A binder for this site had to cover a stretch of greasy helical surface while accommodating the arginines scattered around it, so nonpolar packing and charge had to be managed together. The target was a GAF domain-containing protein from Burkholderiales, possibly just one domain of it, and the binder was a 73-residue helical miniprotein.

Target sequence: MAASIEHQLRQVGTQFADGKIDHPTARMRIVSAIQGHFRCSRVSYWYLYGEPGDRVLECVVSSGVEADTHAPGQRFLESAAPDYIQALIGARMYVCEDTLTDPNFASLRERYLKPNASRALLDAALSANGKMIGVLCLEQVGGPRKWTRPEVMAALRIATGISMFVARFNAQSVQVAAVQ

Starting binder: DKEETKLFFLDMFKFVDKKDHEKQLKENIDTLNIFIKMLKETGSDDNKELYLDQIESMIDVILLFIKFVKENS

The predicted pose of the binder on its target:
Amino acid sequence: MAASIEHQLRQVGTQFADGKIDHPTARMRIVSAIQGHFRCSRVSYWYLYGEPGDRVLECVVSSGVEADTHAPGQRFLESAAPDYIQALIGARMYVCEDTLTDPNFASLRERYLKPNASRALLDAALSANGKMIGVLCLEQVGGPRKWTRPEVMAALRIATGISMFVARFNAQSVQVAAVQ
Amino acid sequence: DKEETKLFFLDMFKFVDKKDHEKQLKENIDTLNIFIKMLKETGSDDNKELYLDQIESMIDVILLFIKFVKENS
């Protein structure tokens, strides 16, 4: 019997709370479990920081198909696709079924033609203490993907739950990046 | 499913500092509002029962969090 996503995430939370795993291990297990649940190509967690117009998404961890753009510490600047970032932040989610045809991704054509670039993505906000602190990003490579509405709702519910947990990750790392 | 969702959130609530209870309640409500917006945009979609089940589940999470706050304030 395969454990549900809720059970898997509870196990990560318990192991972390018991001191049996550290922050990097916990966040990798979280994105890996979510990737397995949605059967998508890649799941990544990104810190969000900066001011409106100059926001930055910084990759924390990625599970699945590797890409240079998803190495830890890699940055995606709001200026690279302002309409996409503004829509994501305003709605606390973004659904893209095909990055090559979505007009909010027009400025990113060269990036999305690279090997292992995302062809579809589903973003869910991660929020703590009344502030959006990051993004959980589900991705498909190789071709477009229709994200069903139940899938979108599940991703948002999972993001809401894990936001409480991920707020306990090392704030020192986030604080250092924001100062630079 | 619904019971596993409840247990998952109960475990996650334990990570919320007391000073942040009100803000977390708002975040949970924001998720519900997104679900309601999605339902409105569906029109006559055959999946309507599934959306209502997810909305009900999220309402249950909000009520569970309110109970948690009362017991831990």
């Amino acid at each position: 019997m395969a454990a549900s996503i809720e059970h898997q995430l509870r196990q990560v939370g318990t192991q972390f709370a018991d001191g049996k795993i550290d922050h990097p291990t916990a966040r990798m297990r979280i994105v890996s479990a979510i990737q397995g649940h949605f059967r998508c190509s890649r799941v990544s967690y990104w810190y969000l920081y900066g001011e409106p117009g100059d926001r930055v998404l910084e990759c924390v961890v990625s599970s699945g198909v590797e890409a240079d753009t998803h190495a830890p510490g890699q940055r995606f600047l709001e200026s690279a696709a302002p309409d996409y970032i503004q829509a994501l932040i305003g709605a606390r989610m973004y659904v893209c079924e095909d990055t090559l045809t979505d007009p909010n991704f027009a400025s990113l054509r060269e990036r999305y033609l690279k090997p292992n670039a995302s062809r579809a993505l589903l973003d869910a906000a991660l929020s703590a203490n009344g502030k959006m602190i990051g993004v959980l990003c589900l991705e498909q490579v190789g071709g477009p993907r229709k994200w069903t509405r139940p899938e979108v709702m599940a991703a948002l519910r999972i993001a809401t739950g894990i936001s409480m947990f991920v707020a306990r990750f090392n704030a020192q790392s986030v604080q250092v990046a924001a100062v630079q | 499913d619904k019971e596993e969702t409840k247990l998952f959130f109960l475990d996650m609530f334990k990570f919320v500092d007391k000073k942040d209870h009100e803000k977390q309640l708002k975040e949970n409500i924001d998720t519900l509002n997104i679900f309601i917006k999605m339902l409105k945009e569906t029109g006559s979609d055959d999946n309507k029962e599934l959306y209502l089940d997810q909305i009900e589940s999220m309402i249950d999470v909000i009520l569970l969090f309110i109970k948690f706050v009362k017991e831990n304030s």

All structures and effects described here came from comparing computed models, and none was measured.

The first mutant changed serine 57 to glutamate in the binder's third helix, where the serine had no steady contact with the target. Introduced into the binder, it gave a predicted affinity that was severely compromised. Glu57 only grazed the target's Arg157, and the contacts did not explain so large a loss.

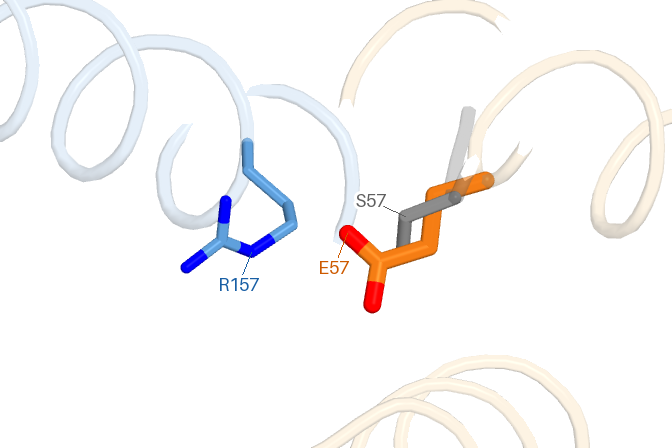
Serine 57 to glutamate near Arg157, with the old side chain in gray, the new one in orange and target residues in blue. These views use one predicted model apiece and draw its polar contacts as dashes; the text goes by what most predictions agree on, which may be fewer bonds.

Aspartate 17 to asparagine altered a binder loop residue that formed a salt bridge with the target's Arg168. Against the starting design, this mutant lost heavily on predicted affinity. It could not be placed on the target with confidence. Asparagine is similar in size but neutral, which suggested that the charge mattered.

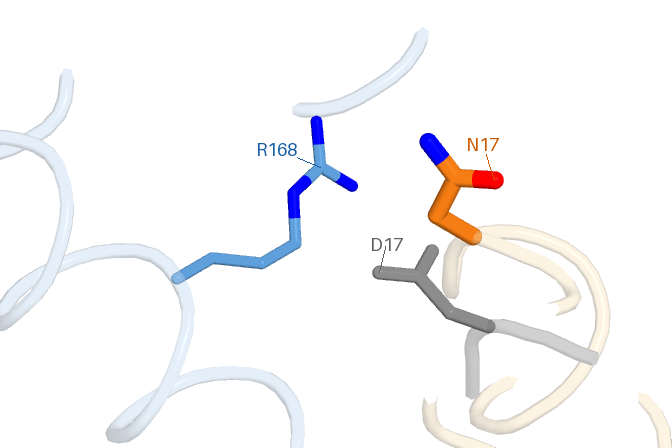
Aspartate 17 to asparagine, with the target's Arg168.

Glutamate 27 to arginine, in the second helix, replaced a residue that paired with the target's Arg92, packed against Ser127 and hydrogen-bonded to the Gly130 backbone. Under this substitution, interaction with the target was predicted to be disfavoured. Arg27 still touched Ser127 but put a positive charge near Arg92, probably turning attraction into repulsion.

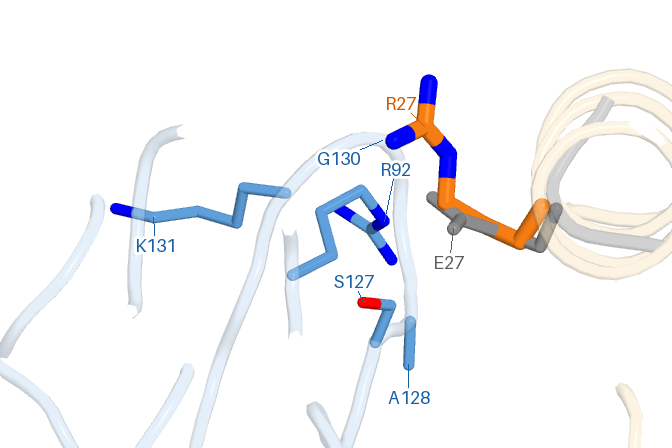
Glutamate 27 to arginine, with the target's Arg92, Ser127, Gly130 and Lys131.

Isoleucine 34 to asparagine changed a second-helix residue that brushed the target's Ala91, Arg92, Met93 and Leu156. The modelled affinity was badly compromised, and no reliable binding arrangement emerged. A polar amide may have suited this largely nonpolar patch poorly, or weakened the binder's own packing.

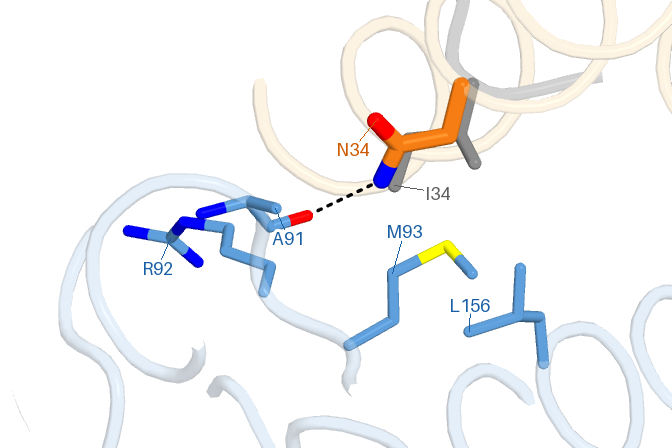
Isoleucine 34 to asparagine, with the target's Ala91, Arg92, Met93 and Leu156.

Phenylalanine 9 to histidine, in the first helix, replaced a ring lying against the target's Arg157, Thr160, Gly161 and Met164. This mutant won on predicted affinity and became the best design so far. His9 touched only Thr160, but other binder residues adjusted. Phe8 reached the target's Ile158, Phe15 reached Met164, and Glu27 hydrogen-bonded to Ser127, while Thr31 lost its bond to Thr160. The smaller, more polar ring may have let the helices settle differently. The following mutants all carried His9.

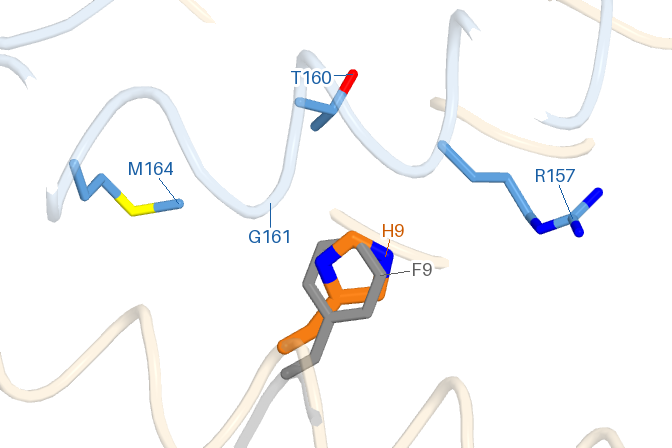
Phenylalanine 9 to histidine, with the target's Arg157, Thr160, Gly161 and Met164.

Phenylalanine 8 to isoleucine was paired with methionine 38 to phenylalanine. The binder's Phe8 nestled among the target's Glu6, Leu9, Arg10, Ile158, Gly161 and Ile162, while Met38 rested on Ala91. Interaction was predicted to be strongly disfavoured. The binder adopted a different pose, with Ile8 lacking steady contact and Phe38 against the target's Arg149, Val152 and Met153. Losing the ring at position 8 was a plausible cause, though the substitutions could not be separated.

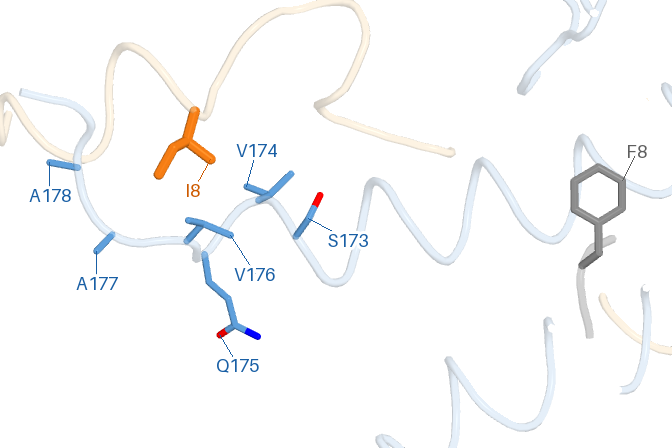
Phenylalanine 8 to isoleucine in superimposed binders, with target residues Ser173 to Ala178.

Aspartate 20 to phenylalanine came with glutamate 27 to arginine. Asp20 skimmed the target's Asn129, and Glu27 now engaged Ser127, Gly130 and Lys131. Together they gave a predicted affinity far below that of the best design so far. The model found no trustworthy pose. The charge reversal had already been costly alone, so the new ring's share was unclear.

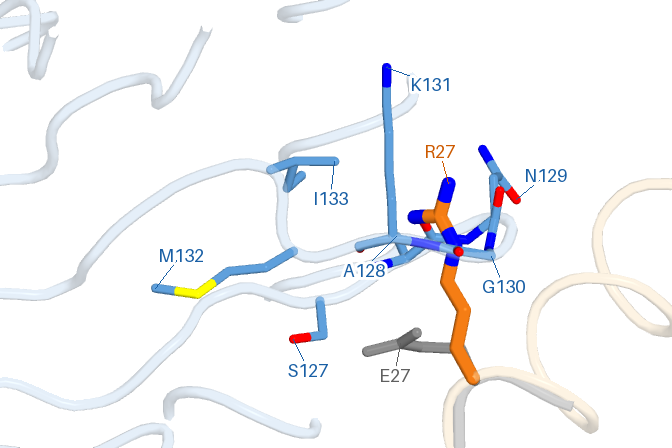
Glutamate 27 to arginine in superimposed binders, with target residues Ser127 to Ile133.

Aspartate 11 to asparagine and phenylalanine 13 to tyrosine both lay in the first helix. Asp11 formed a salt bridge with the target's Arg10, and Phe13 leaned on Met164. The mutant lost by a wide margin on computed affinity, and its placement was uncertain. Either removing the ion pair or adding a hydroxyl near a nonpolar contact could have been responsible.

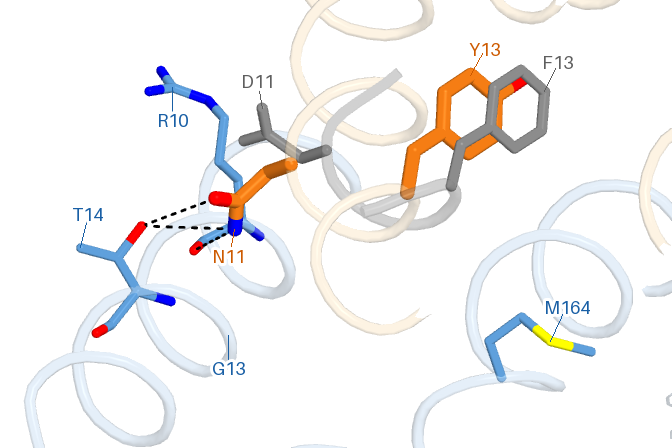
Aspartate 11 to asparagine and phenylalanine 13 to tyrosine, with the target's Arg10, Gly13, Thr14 and Met164.

Phenylalanine 8 to tyrosine, in the hollow by the target's Leu9 and Ile162, was combined with glutamate 27 to arginine, beside Ser127 and Lys131. Interaction was expected to be heavily disfavoured, and no dependable complex was obtained. Burying a hydroxyl without a partner is costly, but the accompanying charge reversal prevented a verdict on tyrosine itself.

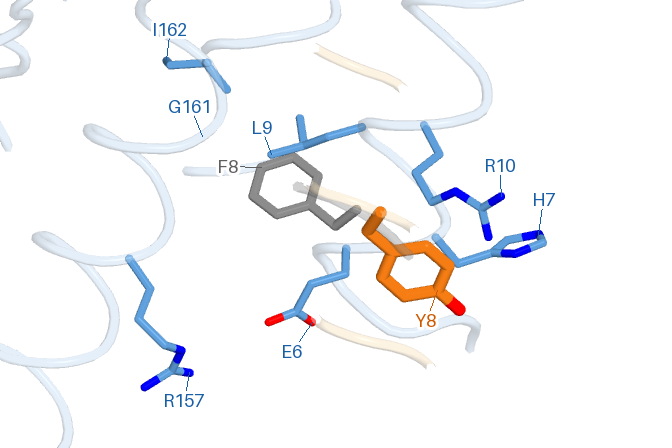
Phenylalanine 8 to tyrosine in superimposed binders, with the target's Leu9, Arg10, Gly161 and Ile162.

Methionine 12 to glutamine accompanied valine 61 to methionine. Met12 covered the target's Gly161 and Phe165, and Val61, in the third helix, touched Thr160. Predicted affinity was greatly compromised, with no convincing pose. Glutamine may have been too polar for its patch, or methionine too long for the space by Thr160.

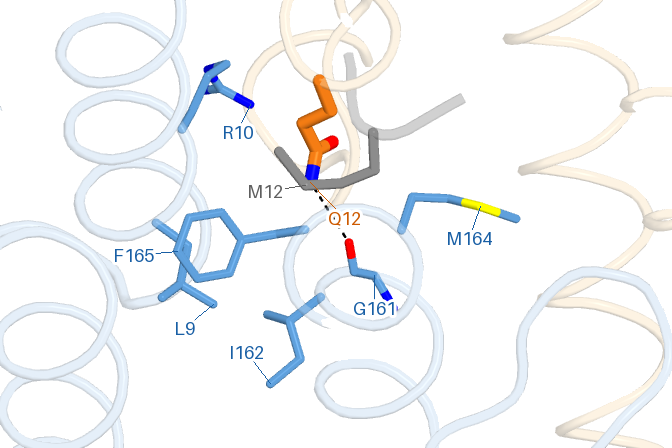
Methionine 12 to glutamine, with the target's Gly161, Ile162, Met164 and Phe165.

Aspartate 20 to asparagine was joined with leucine 50 to threonine. Asp20 lay at the fringe by the target's Asn129, while Leu50, in the third helix, packed against Arg149, Val152 and Met153. This mutant lost badly on modelled affinity. Asn20 gained a hydrogen bond to Asn129, but Thr50 met Pro150 instead of the leucine's partners. The binder's Phe8 also lost Ile158, and His9 lost Thr160. Threonine may have been too short and polar to hold this end in place.

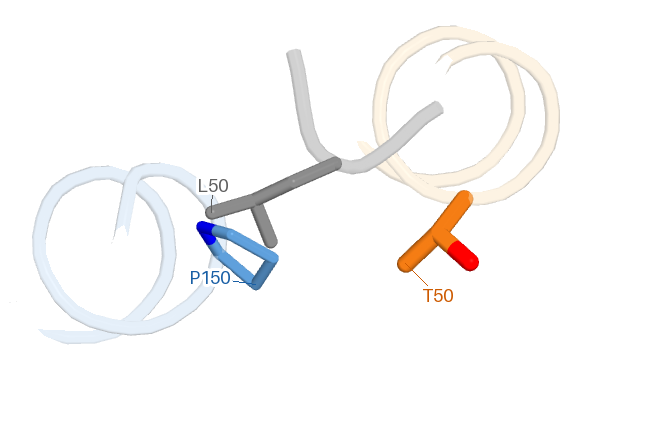
Leucine 50 to threonine in superimposed binders, with the target's Pro150.

Glutamate 4 to isoleucine was made with aspartate 17 to tyrosine. Glu4 hydrogen-bonded to the target's Ser4 but sat near the like-charged Glu6, and Asp17 paired with Arg168. Interaction was predicted to be sharply disfavoured. The binder shifted, placing Ile4 against Glu6 and Tyr17 against Met164, and its Met12 left the target's Gly161. Relieving a repulsion apparently did not offset the losses, which again included the Arg168 salt bridge.

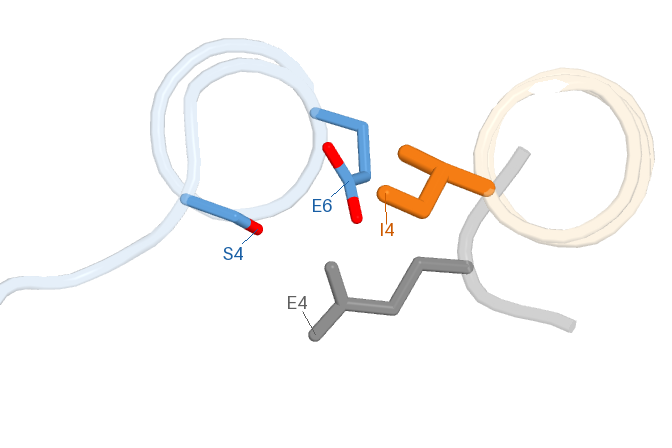
Glutamate 4 to isoleucine, with the target's Ser4 and Glu6.

Phenylalanine 8 to serine changed only the residue lodged among the target's Leu9, Ile158, Gly161 and Ile162. The resulting affinity was predicted to be severely compromised, and the binder could not be positioned reliably. Serine presumably left the hollow unfilled, which was the most direct evidence that it needed a large nonpolar group.

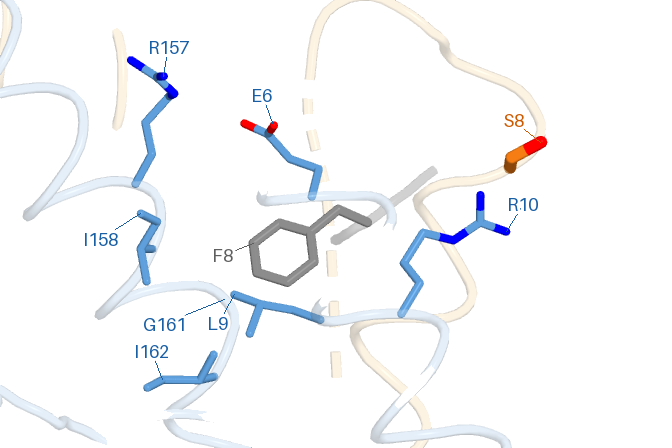
Phenylalanine 8 to serine in superimposed binders, with the target's Leu9, Arg10, Ile158 and Ile162.

Glutamate 27 to arginine was next paired with glutamine 54 to isoleucine. Glu27 lay against the target's Ser127, Gly130 and Lys131, and Gln54 against Met153 and Leu156. Against the best design so far, the mutant lost on predicted affinity. Ile54 kept the glutamine's partners, although the binder's Val61 lost Thr160. Arg27 again faced the target's Arg92, making repulsion the likelier explanation.

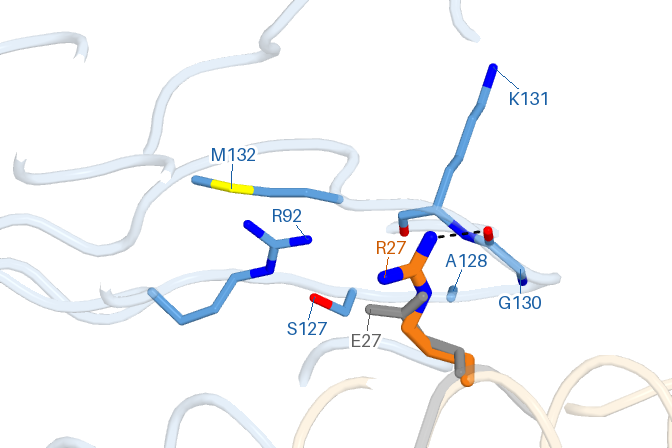
Glutamate 27 to arginine, with the target's Arg92, Ser127, Gly130 and Lys131.

Leucine 50 to glutamine altered just the side chain resting on the target's Arg149, Val152 and Met153. In the model, interaction was strongly disfavoured. The pose shifted and Gln50 moved to Pro150, while the binder's Phe8 and His9 lost the same contacts as in the threonine mutant. This suggested that a nonpolar residue here helped align the whole binder.

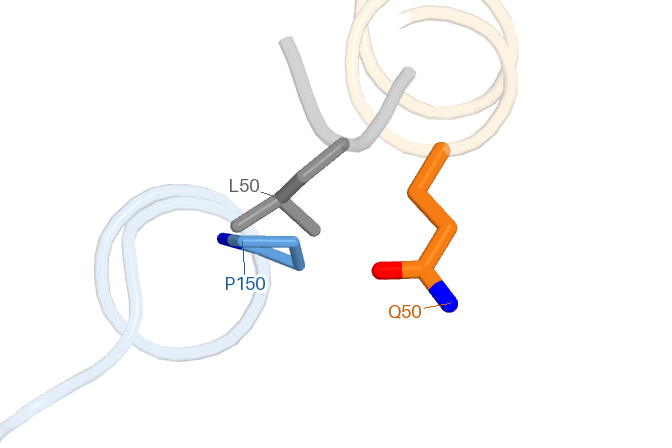
Leucine 50 to glutamine in superimposed binders, with the target's Pro150.

Glutamine 54 to methionine was combined with serine 57 to glutamate. Gln54 lay on the target's Met153 and Leu156, and Ser57 now made glancing contact with Met153 and Arg157. The pair gave an improved predicted affinity, and both were kept. Met54 retained the same partners, Glu57 packed against Leu156 and Arg157, and the binder's Thr31 gained a hydrogen bond to the target's Arg92. Methionine plausibly suited the greasy surface, and glutamate the nearby positive charge. Neither could take sole credit, and glutamate 57 had fared very poorly in the starting design, so its effect seemed to depend on context.

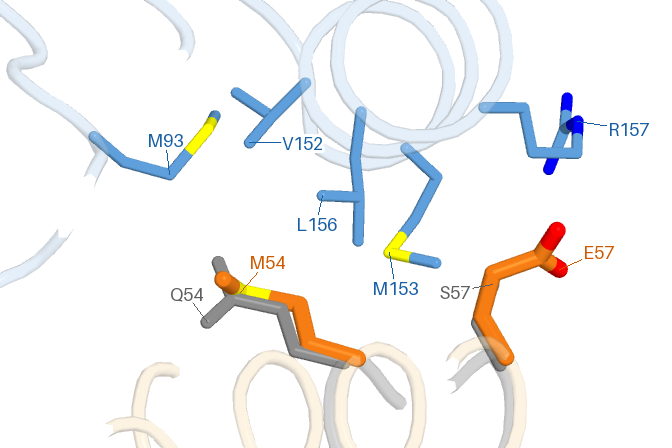
Glutamine 54 to methionine and serine 57 to glutamate, with the target's Met153, Leu156 and Arg157.

This mutant, carrying His9, Met54 and Glu57, was the best overall. Its interface was modelled with confidence, and its predicted affinity was far better than that of the starting design.

Final binder: DKEETKLFHLDMFKFVDKKDHEKQLKENIDTLNIFIKMLKETGSDDNKELYLDMIEEMIDVILLFIKFVKENS

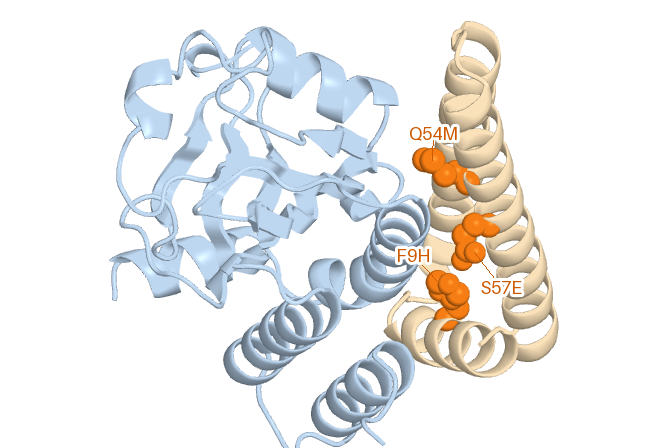
The final complex, with the target in pale blue, the binder in pale orange and side chains that differ from the start as orange spheres.

The predictions favoured a nonpolar centre bordered by acidic residues. Packing rested on the binder's Phe8 in the hollow by the target's Leu9 and Ile162, Ile34 against Ala91 and Arg92, and Leu50 on Val152 and Met153. Met12 and the unvaried Phe15 extended the coverage around the target's Gly161 and Phe165. Histidine was preferred to phenylalanine at binder position 9, and Met54 with Glu57 was favoured as a pair in that background.

Around the edge, the models favoured keeping the binder's Asp17 opposite the target's Arg168 and Glu27 opposite Arg92. Binder residues Asp11, Glu49 and Asp53 also formed salt bridges, the first with Arg10 and the others with Arg149, though none was tested alone. The predictions argued against polar replacements at binder positions 8, 34 and 50, against neutralizing position 17, and against a positive charge at position 27.